The starting design is a nanobody modelled against a carbohydrate-binding protein from Bacteroidota. It lies across a patch of strands and neighbouring loops, touching the target with framework residues as well as its CDRs.

Target sequence: MTSGIQKALQNLNPYQKVEAETIAWSENIKAGQNKEVGSFITAKRNLAFTQIKSVEFGVEGAKKLTVRAGTTHNSKVEIEVRVDSQKGPLIATLKVPLTGGDNRWAMVSSEVLKTTGIHDVFFIFKGQAETDIAFLDYWMLTK

Starting nanobody: DVQLQASGGGSVQAGGSLRLSCVASQNVDSLDSIGWYRQVPGSQRERVALILGDDIDYAGSVEGRFTISRDNAKNSIYLQMNNLKPEDSAVYYCRAFRGRSYWGQGTQVTVSS

Predicted complex (target, then binder):
């Protein structure tokens, strides 16, 4: 279990690219670096998670969540996005496509259930593979 | 603040069974996740089994042999360990997460060939 690199005292603006390494807490996550894309994270096994604190959804909230992600596994891989706790309200689910390597990425989007104000956000990675179930480069919200 | 007390360790021969118990100071449903980790000296703690809401996850090395369960009325979780192997010998820790990790004291499991 490791803490991420998120130490900002002010709220996080999600309406721009948020690098996957911008996290307050995580479990079963490893950092990686690729010359083409720079830094990214790997979810090492099922139910790995990241916590991003104090995400400012604003008064209107977001309509869409987009991630740049991929997997090397042919089995189903998903990212569940929840607020406030690991068991908190589910606001989005993203199906991670088979891209074939940690240097191969796809943009994936999902609608976001209405969420306003400031929340902690949890990305929970689900997959049946034994290790390295998904890669995440960045995420962002759009109104 | 969450306090955890693990028990049920002991010595058994290969092929045997043990049941570990962990009592939490709070209702298990109030926790984000709760589960079992194990550690041999000189190695990192390894997640063995985890309950996260309706999801249960096992390490590949114990799948089919170990079963995690909970009893909310007793604020407890259990690890039923069947068909034990010498490589299962370790100190087993109960761990809960709610905003941070909380760890119980370890209970030793020793499996002889």

Residues are numbered sequentially along each chain, without an antibody scheme. The binder's CDR2 residues Leu50, Leu52 and Asp55 gather around target Leu47, while Phe97 of CDR3 rests against target Trp25, Phe49 and Gln86. Salt bridges join binder Asp55, Asp57 and Arg95 to target Lys126, Arg45 and Glu27, respectively, and CDR1 hydrogen-bonds to the target loop carrying Gln86 and Lys87. All structures, and every gain, loss or lack of effect, are computed rather than measured.

## Trial 1: Position 33

With leucine in place of Ser33 in the binder's CDR1, predicted binding is far weaker. The serine only grazes target Gln86, yet the mutant cannot be placed reliably on the target. A bulky side chain may be hard to accommodate so near that loop. The starting design remains the parent sequence, the best so far, on which the next trial is built.

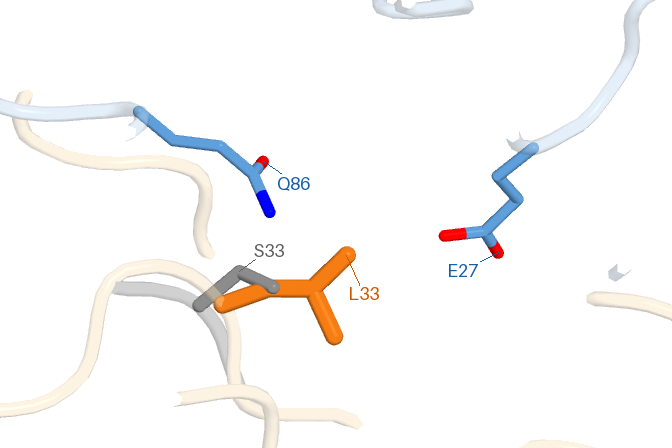
Leucine (orange) in place of binder Ser33 (gray), laid onto the parent's pose, with target Glu27 and Gln86 in blue. These views use one predicted model apiece and draw its polar contacts as dashes; only those that persist from model to model count as bonds in the text.

## Trial 2: Position 52

Tyrosine in place of Leu52 in CDR2 is predicted to be very harmful. The leucine fits against target Leu47 and Gln86, whereas the tyrosine variant finds no dependable pose. The site probably suits leucine's shape better than a long, rigid ring with a polar tip. Leu52 stays.

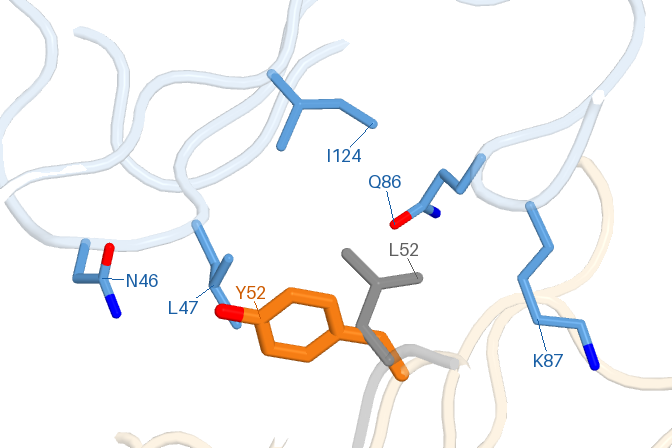
Tyrosine in place of binder Leu52, laid onto the parent's pose near target Leu47, Gln86, Lys87 and Ile124.

## Trial 3: Position 50

Phenylalanine in place of Leu50 in CDR2 is superior by the score. The ring lies against target Leu47, as the leucine did, and the differences appear elsewhere. Binder Leu52 now reaches target Ile124, and framework Arg47 gains a hydrogen bond to the backbone of target Leu47. In exchange, binder Asp32 loses its hold on target Gln86, and binder Asp57 its hydrogen bond to target Asn46. The broader nonpolar side chain may seat CDR2 more snugly on the strands. Phe50 joins the parent sequence.

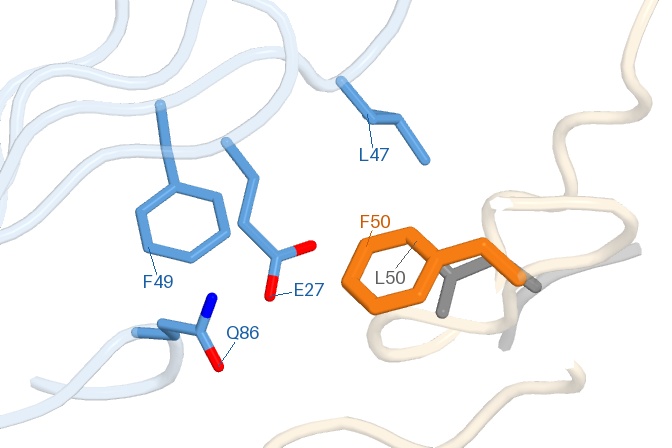
Phenylalanine in place of binder Leu50, with target Glu27, Leu47, Phe49 and Gln86.

## Trial 4: Positions 58 and 97

With aspartate in place of Tyr58 in CDR2 and tyrosine in place of Phe97 in CDR3, predicted binding is far stronger. Binder Tyr58 only brushes target Arg45, and the aspartate makes no lasting contact. In the parent sequence Phe97 meets target Gln86 and Phe122; the tyrosine keeps these and adds target Trp25. Binder Phe50 also comes to rest on target Phe49, and binder Asp32 on target Lys87.

A ring bearing a hydroxyl plausibly suits this mixed aromatic and polar surface, but neither mutation is tested alone, so the gain belongs to the pair. Both are carried forward.

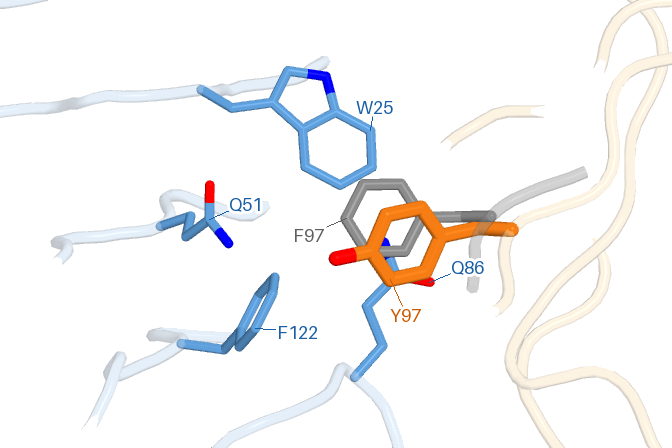
Tyrosine in place of binder Phe97, with target Trp25, Gln51, Gln86 and Phe122.

## Trial 5: Positions 52 and 97

Asparagine in place of binder Leu52, together with glycine in place of Tyr97, is far inferior by the score. In the parent sequence, Leu52 nestles among target Leu47, Gln86, Lys87 and Ile124, while Tyr97 covers target Trp25, Gln86 and Phe122. The mutant yields no convincing complex. Losing so much nonpolar surface is a likely cause, though the effects cannot be separated. Neither mutation is kept.

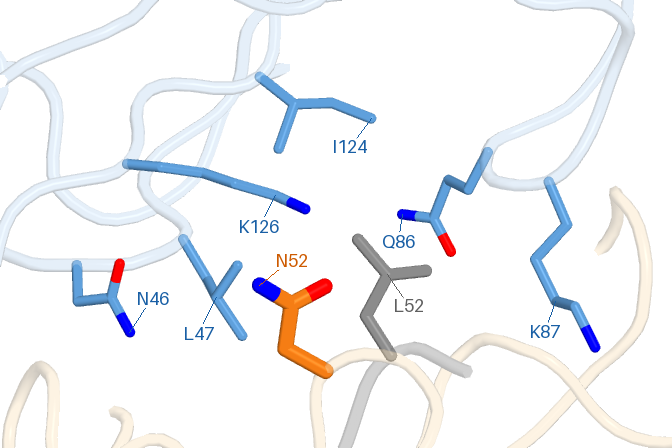
Asparagine in place of binder Leu52, overlaid on the parent's pose with target Leu47, Gln86, Lys87 and Ile124.

## Trial 6: Positions 32 and 56

Glutamate in place of Asp32 in CDR1, combined with leucine in place of Ile56 in CDR2, is predicted to be strongly harmful. Asp32 hydrogen-bonds to target Ser85 and leans on target Lys87, and the backbone of Ile56 hydrogen-bonds to target Asn46. The mutant shifts, bringing Glu32 against target Ala24 and leaving Leu56 without a steady partner. Charge is conserved, so reach or shape presumably matters at one or both positions. The parent sequence stands.

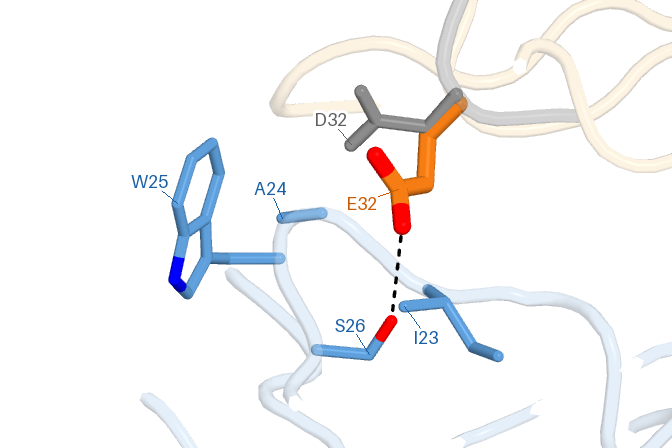
Glutamate in place of binder Asp32, with the parent laid onto the new pose near target Ile23, Ala24, Trp25 and Ser26.

## Trial 7: Position 53

Tyrosine in place of Gly53 in CDR2 makes predicted binding much weaker. The glycine hardly touches target Lys87, so lost contact does not explain why the mutant lacks a reliable pose. The ring may crowd the target loop, or CDR2 may need a backbone conformation that glycine adopts easily. Gly53 is retained.

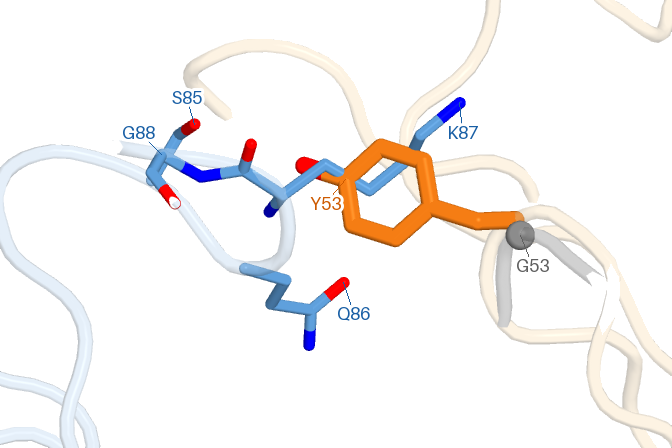
Tyrosine in place of binder Gly53, laid onto the parent's pose beside target Ser85, Gln86, Lys87 and Gly88.

## Trial 8: Positions 57 and 97

A binder with tyrosine in place of Asp57 and phenylalanine in place of Tyr97 is greatly inferior by the score. In CDR2, Asp57 lies along target Arg45, Asn46 and Leu47 and pairs its charge with the arginine, which a neutral ring cannot do. The mutant has no trustworthy pose. Since earlier designs dock with Phe97, suspicion falls more on position 57, although this trial does not isolate it. Both mutations are dropped.

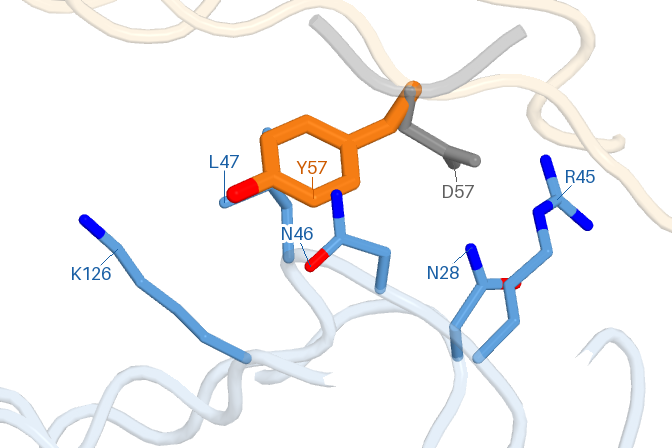
Tyrosine in place of binder Asp57, overlaid on the parent's pose with target Arg45, Asn46 and Leu47.

## Trial 9: Positions 33 and 56

Glycine in place of binder Ser33 and valine in place of Ile56 are together predicted to be very harmful. In the current parent sequence, Ser33 hydrogen-bonds to target Gln86. The mutant sits in a different pose, where Gly33 skims target Glu21 and Ile23 and Val56 has no persistent contact. Removing the serine hydroxyl may release CDR1, but this pair alone cannot establish that. Neither mutation is adopted.

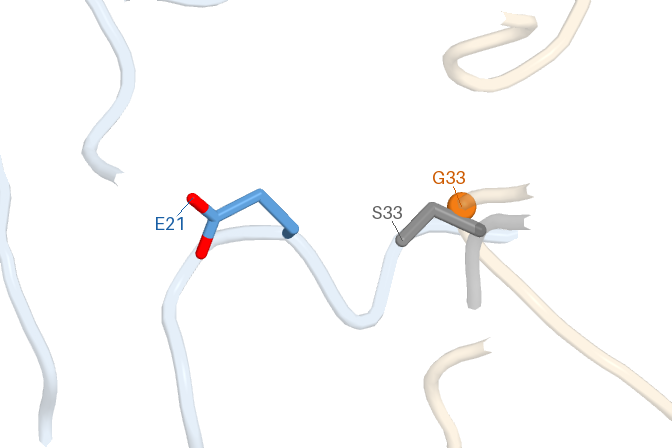
Glycine in place of binder Ser33, with the parent laid onto the new pose near target Glu21.

## Trial 10: Position 32

With glycine in place of Asp32 in CDR1, predicted binding is far weaker. The mutation removes the side chain that hydrogen-bonds to target Ser85 and lies against target Lys87, and no well-defined complex emerges. The aspartate appears to fasten CDR1 to this loop; glycine may also make the backbone too flexible. Asp32 stays.

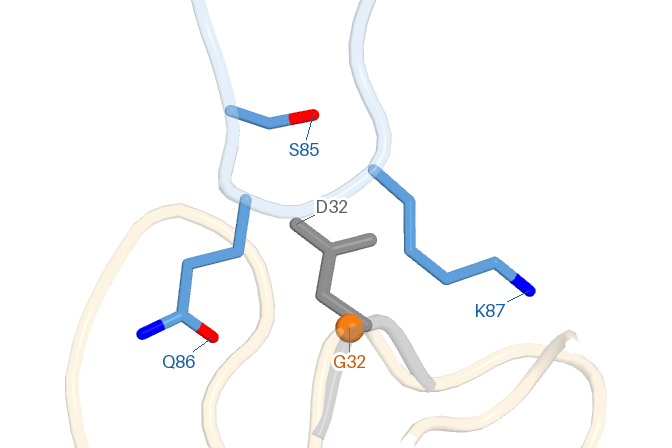
Glycine in place of binder Asp32, laid onto the parent's pose with target Ser85, Gln86 and Lys87.

## Trial 11: Position 56

Valine in place of binder Ile56, this time alone, is predicted to be harmless, with no clear gain. The backbone hydrogen bond to target Asn46 gives way to glancing contact with target Asn46 and Leu47, apparently at little cost. This points to Gly33, alone or in combination with the valine, as the source of the loss in trial 9. The parent sequence keeps Ile56.

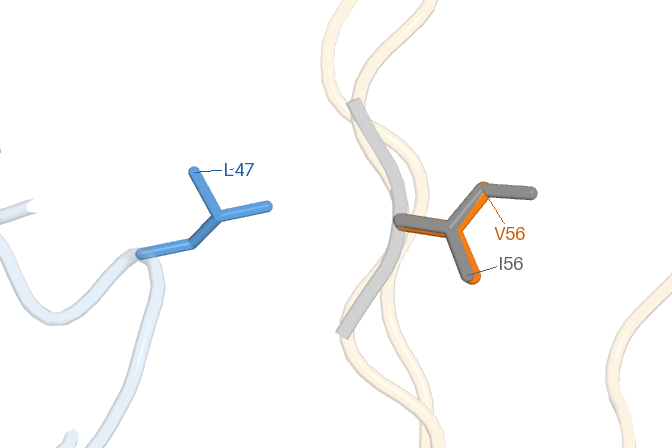
Valine in place of binder Ile56, with target Leu47.

## Trial 12: Positions 33 and 52

The binder with glutamine in place of Ser33 and serine in place of Leu52 is far inferior by the score. It does not dock reliably. Glutamine may be too long to reproduce the serine's hydrogen bond to target Gln86, while Ser52 offers little nonpolar surface to target Leu47 and Ile124. Either mutation could account for the result, and both are discarded.

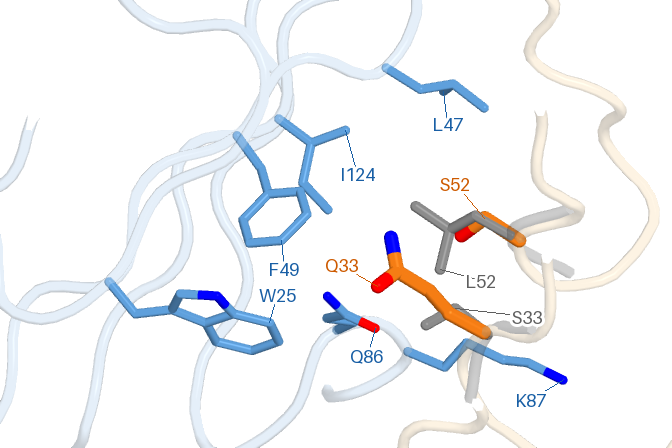
Serine in place of binder Leu52 and glutamine in place of Ser33, laid onto the parent's pose with target Leu47, Phe49, Gln86 and Ile124.

## Trial 13: Position 55

Glycine in place of Asp55 in CDR2 is predicted to be highly harmful. The aspartate rests on target Leu47 and forms a salt bridge with target Lys126. Glycine has no side chain for either role, and the mutant's placement becomes uncertain. The charge pair probably helps to hold CDR2 at the edge of the nonpolar patch. Asp55 is retained.

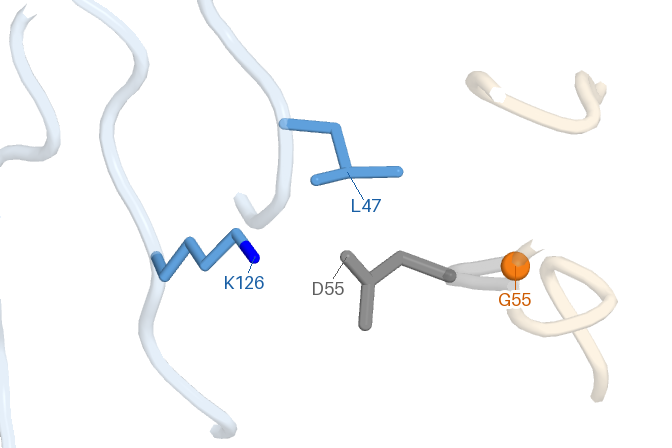
Glycine in place of binder Asp55, overlaid on the parent's pose with target Leu47 and Lys126.

## Trial 14: Positions 52 and 95

With isoleucine in place of both Leu52 in CDR2 and Arg95 in CDR3, predicted binding is much weaker. No credible pose remains. Ile95 cannot replace the arginine's salt bridge to target Glu27. Ile52 is still nonpolar, but it branches nearer the backbone and may fit less well against target Leu47 and Ile124. The share of each mutation is unknown, and the parent sequence is unchanged.

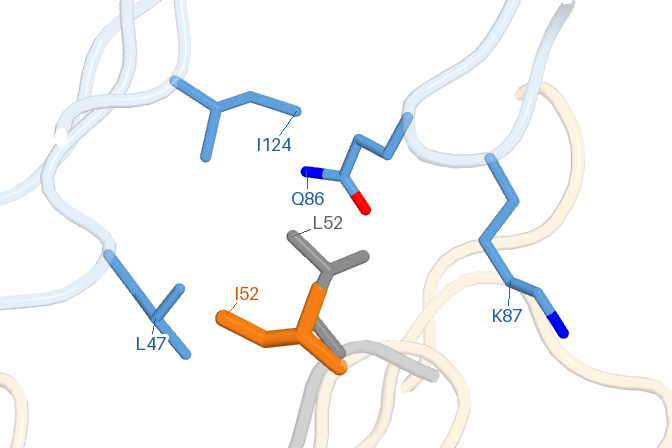
Isoleucine in place of binder Leu52, laid onto the parent's pose with target Leu47, Gln86, Lys87 and Ile124.

## Trial 15: Position 95

Glutamate in place of binder Arg95 is far inferior by the score. The mutation reverses the charge that pairs with target Glu27, and the nanobody no longer finds a dependable seat. Loss of the salt bridge, perhaps compounded by repulsion between the carboxylates, is the likely explanation. Arg95 stays.

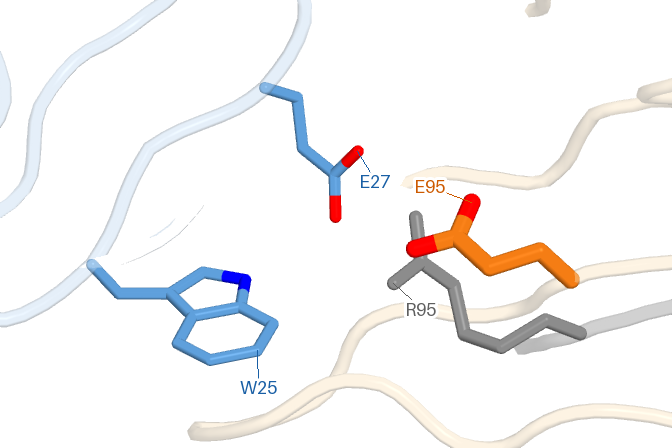
Glutamate in place of binder Arg95, with target Trp25 and Glu27.

## The resulting design

The best design overall is the one from trial 4, far superior to the start by the score and with a confidently predicted interface. It carries phenylalanine in place of Leu50, aspartate in place of Tyr58 and tyrosine in place of Phe97.

Final nanobody: DVQLQASGGGSVQAGGSLRLSCVASQNVDSLDSIGWYRQVPGSQRERVAFILGDDIDDAGSVEGRFTISRDNAKNSIYLQMNNLKPEDSAVYYCRAYRGRSYWGQGTQVTVSS

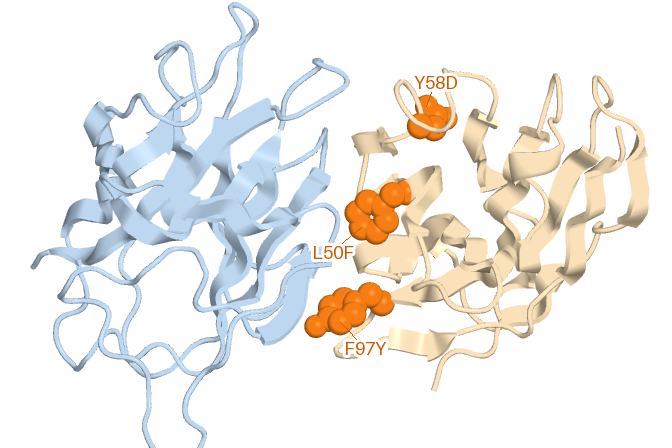
The final complex, with the target pale blue, the binder pale orange and the side chains that differ from the start as orange spheres.

## What the target asks of a binder

The predictions favor nonpolar side chains fitted to the target's strands: phenylalanine at binder position 50 over target Leu47 and Phe49, and leucine at 52 between target Leu47, Ile124 and the Gln86 loop. At binder position 97 they favor an aromatic ring against target Trp25 and Phe122, with tyrosine's advantage seen only alongside binder Asp58, which has no steady contact of its own.

Around this core they favor complementary charges, with aspartates at binder positions 55 and 57 facing target Lys126 and Arg45, and arginine at 95 facing target Glu27. Framework Tyr37 and Arg47 also engage that glutamate, although neither is varied. In CDR1, the short polar side chains of Asp32 and Ser33 supply hydrogen bonds to target Ser85 and Gln86.

Binder position 56, which interacts through its backbone, tolerates valine. Elsewhere on the binder, the predictions argue against bulk at 33 or 53, replacing Leu52, stripping Asp32 or Asp55 to glycine, and removing or reversing the paired charges.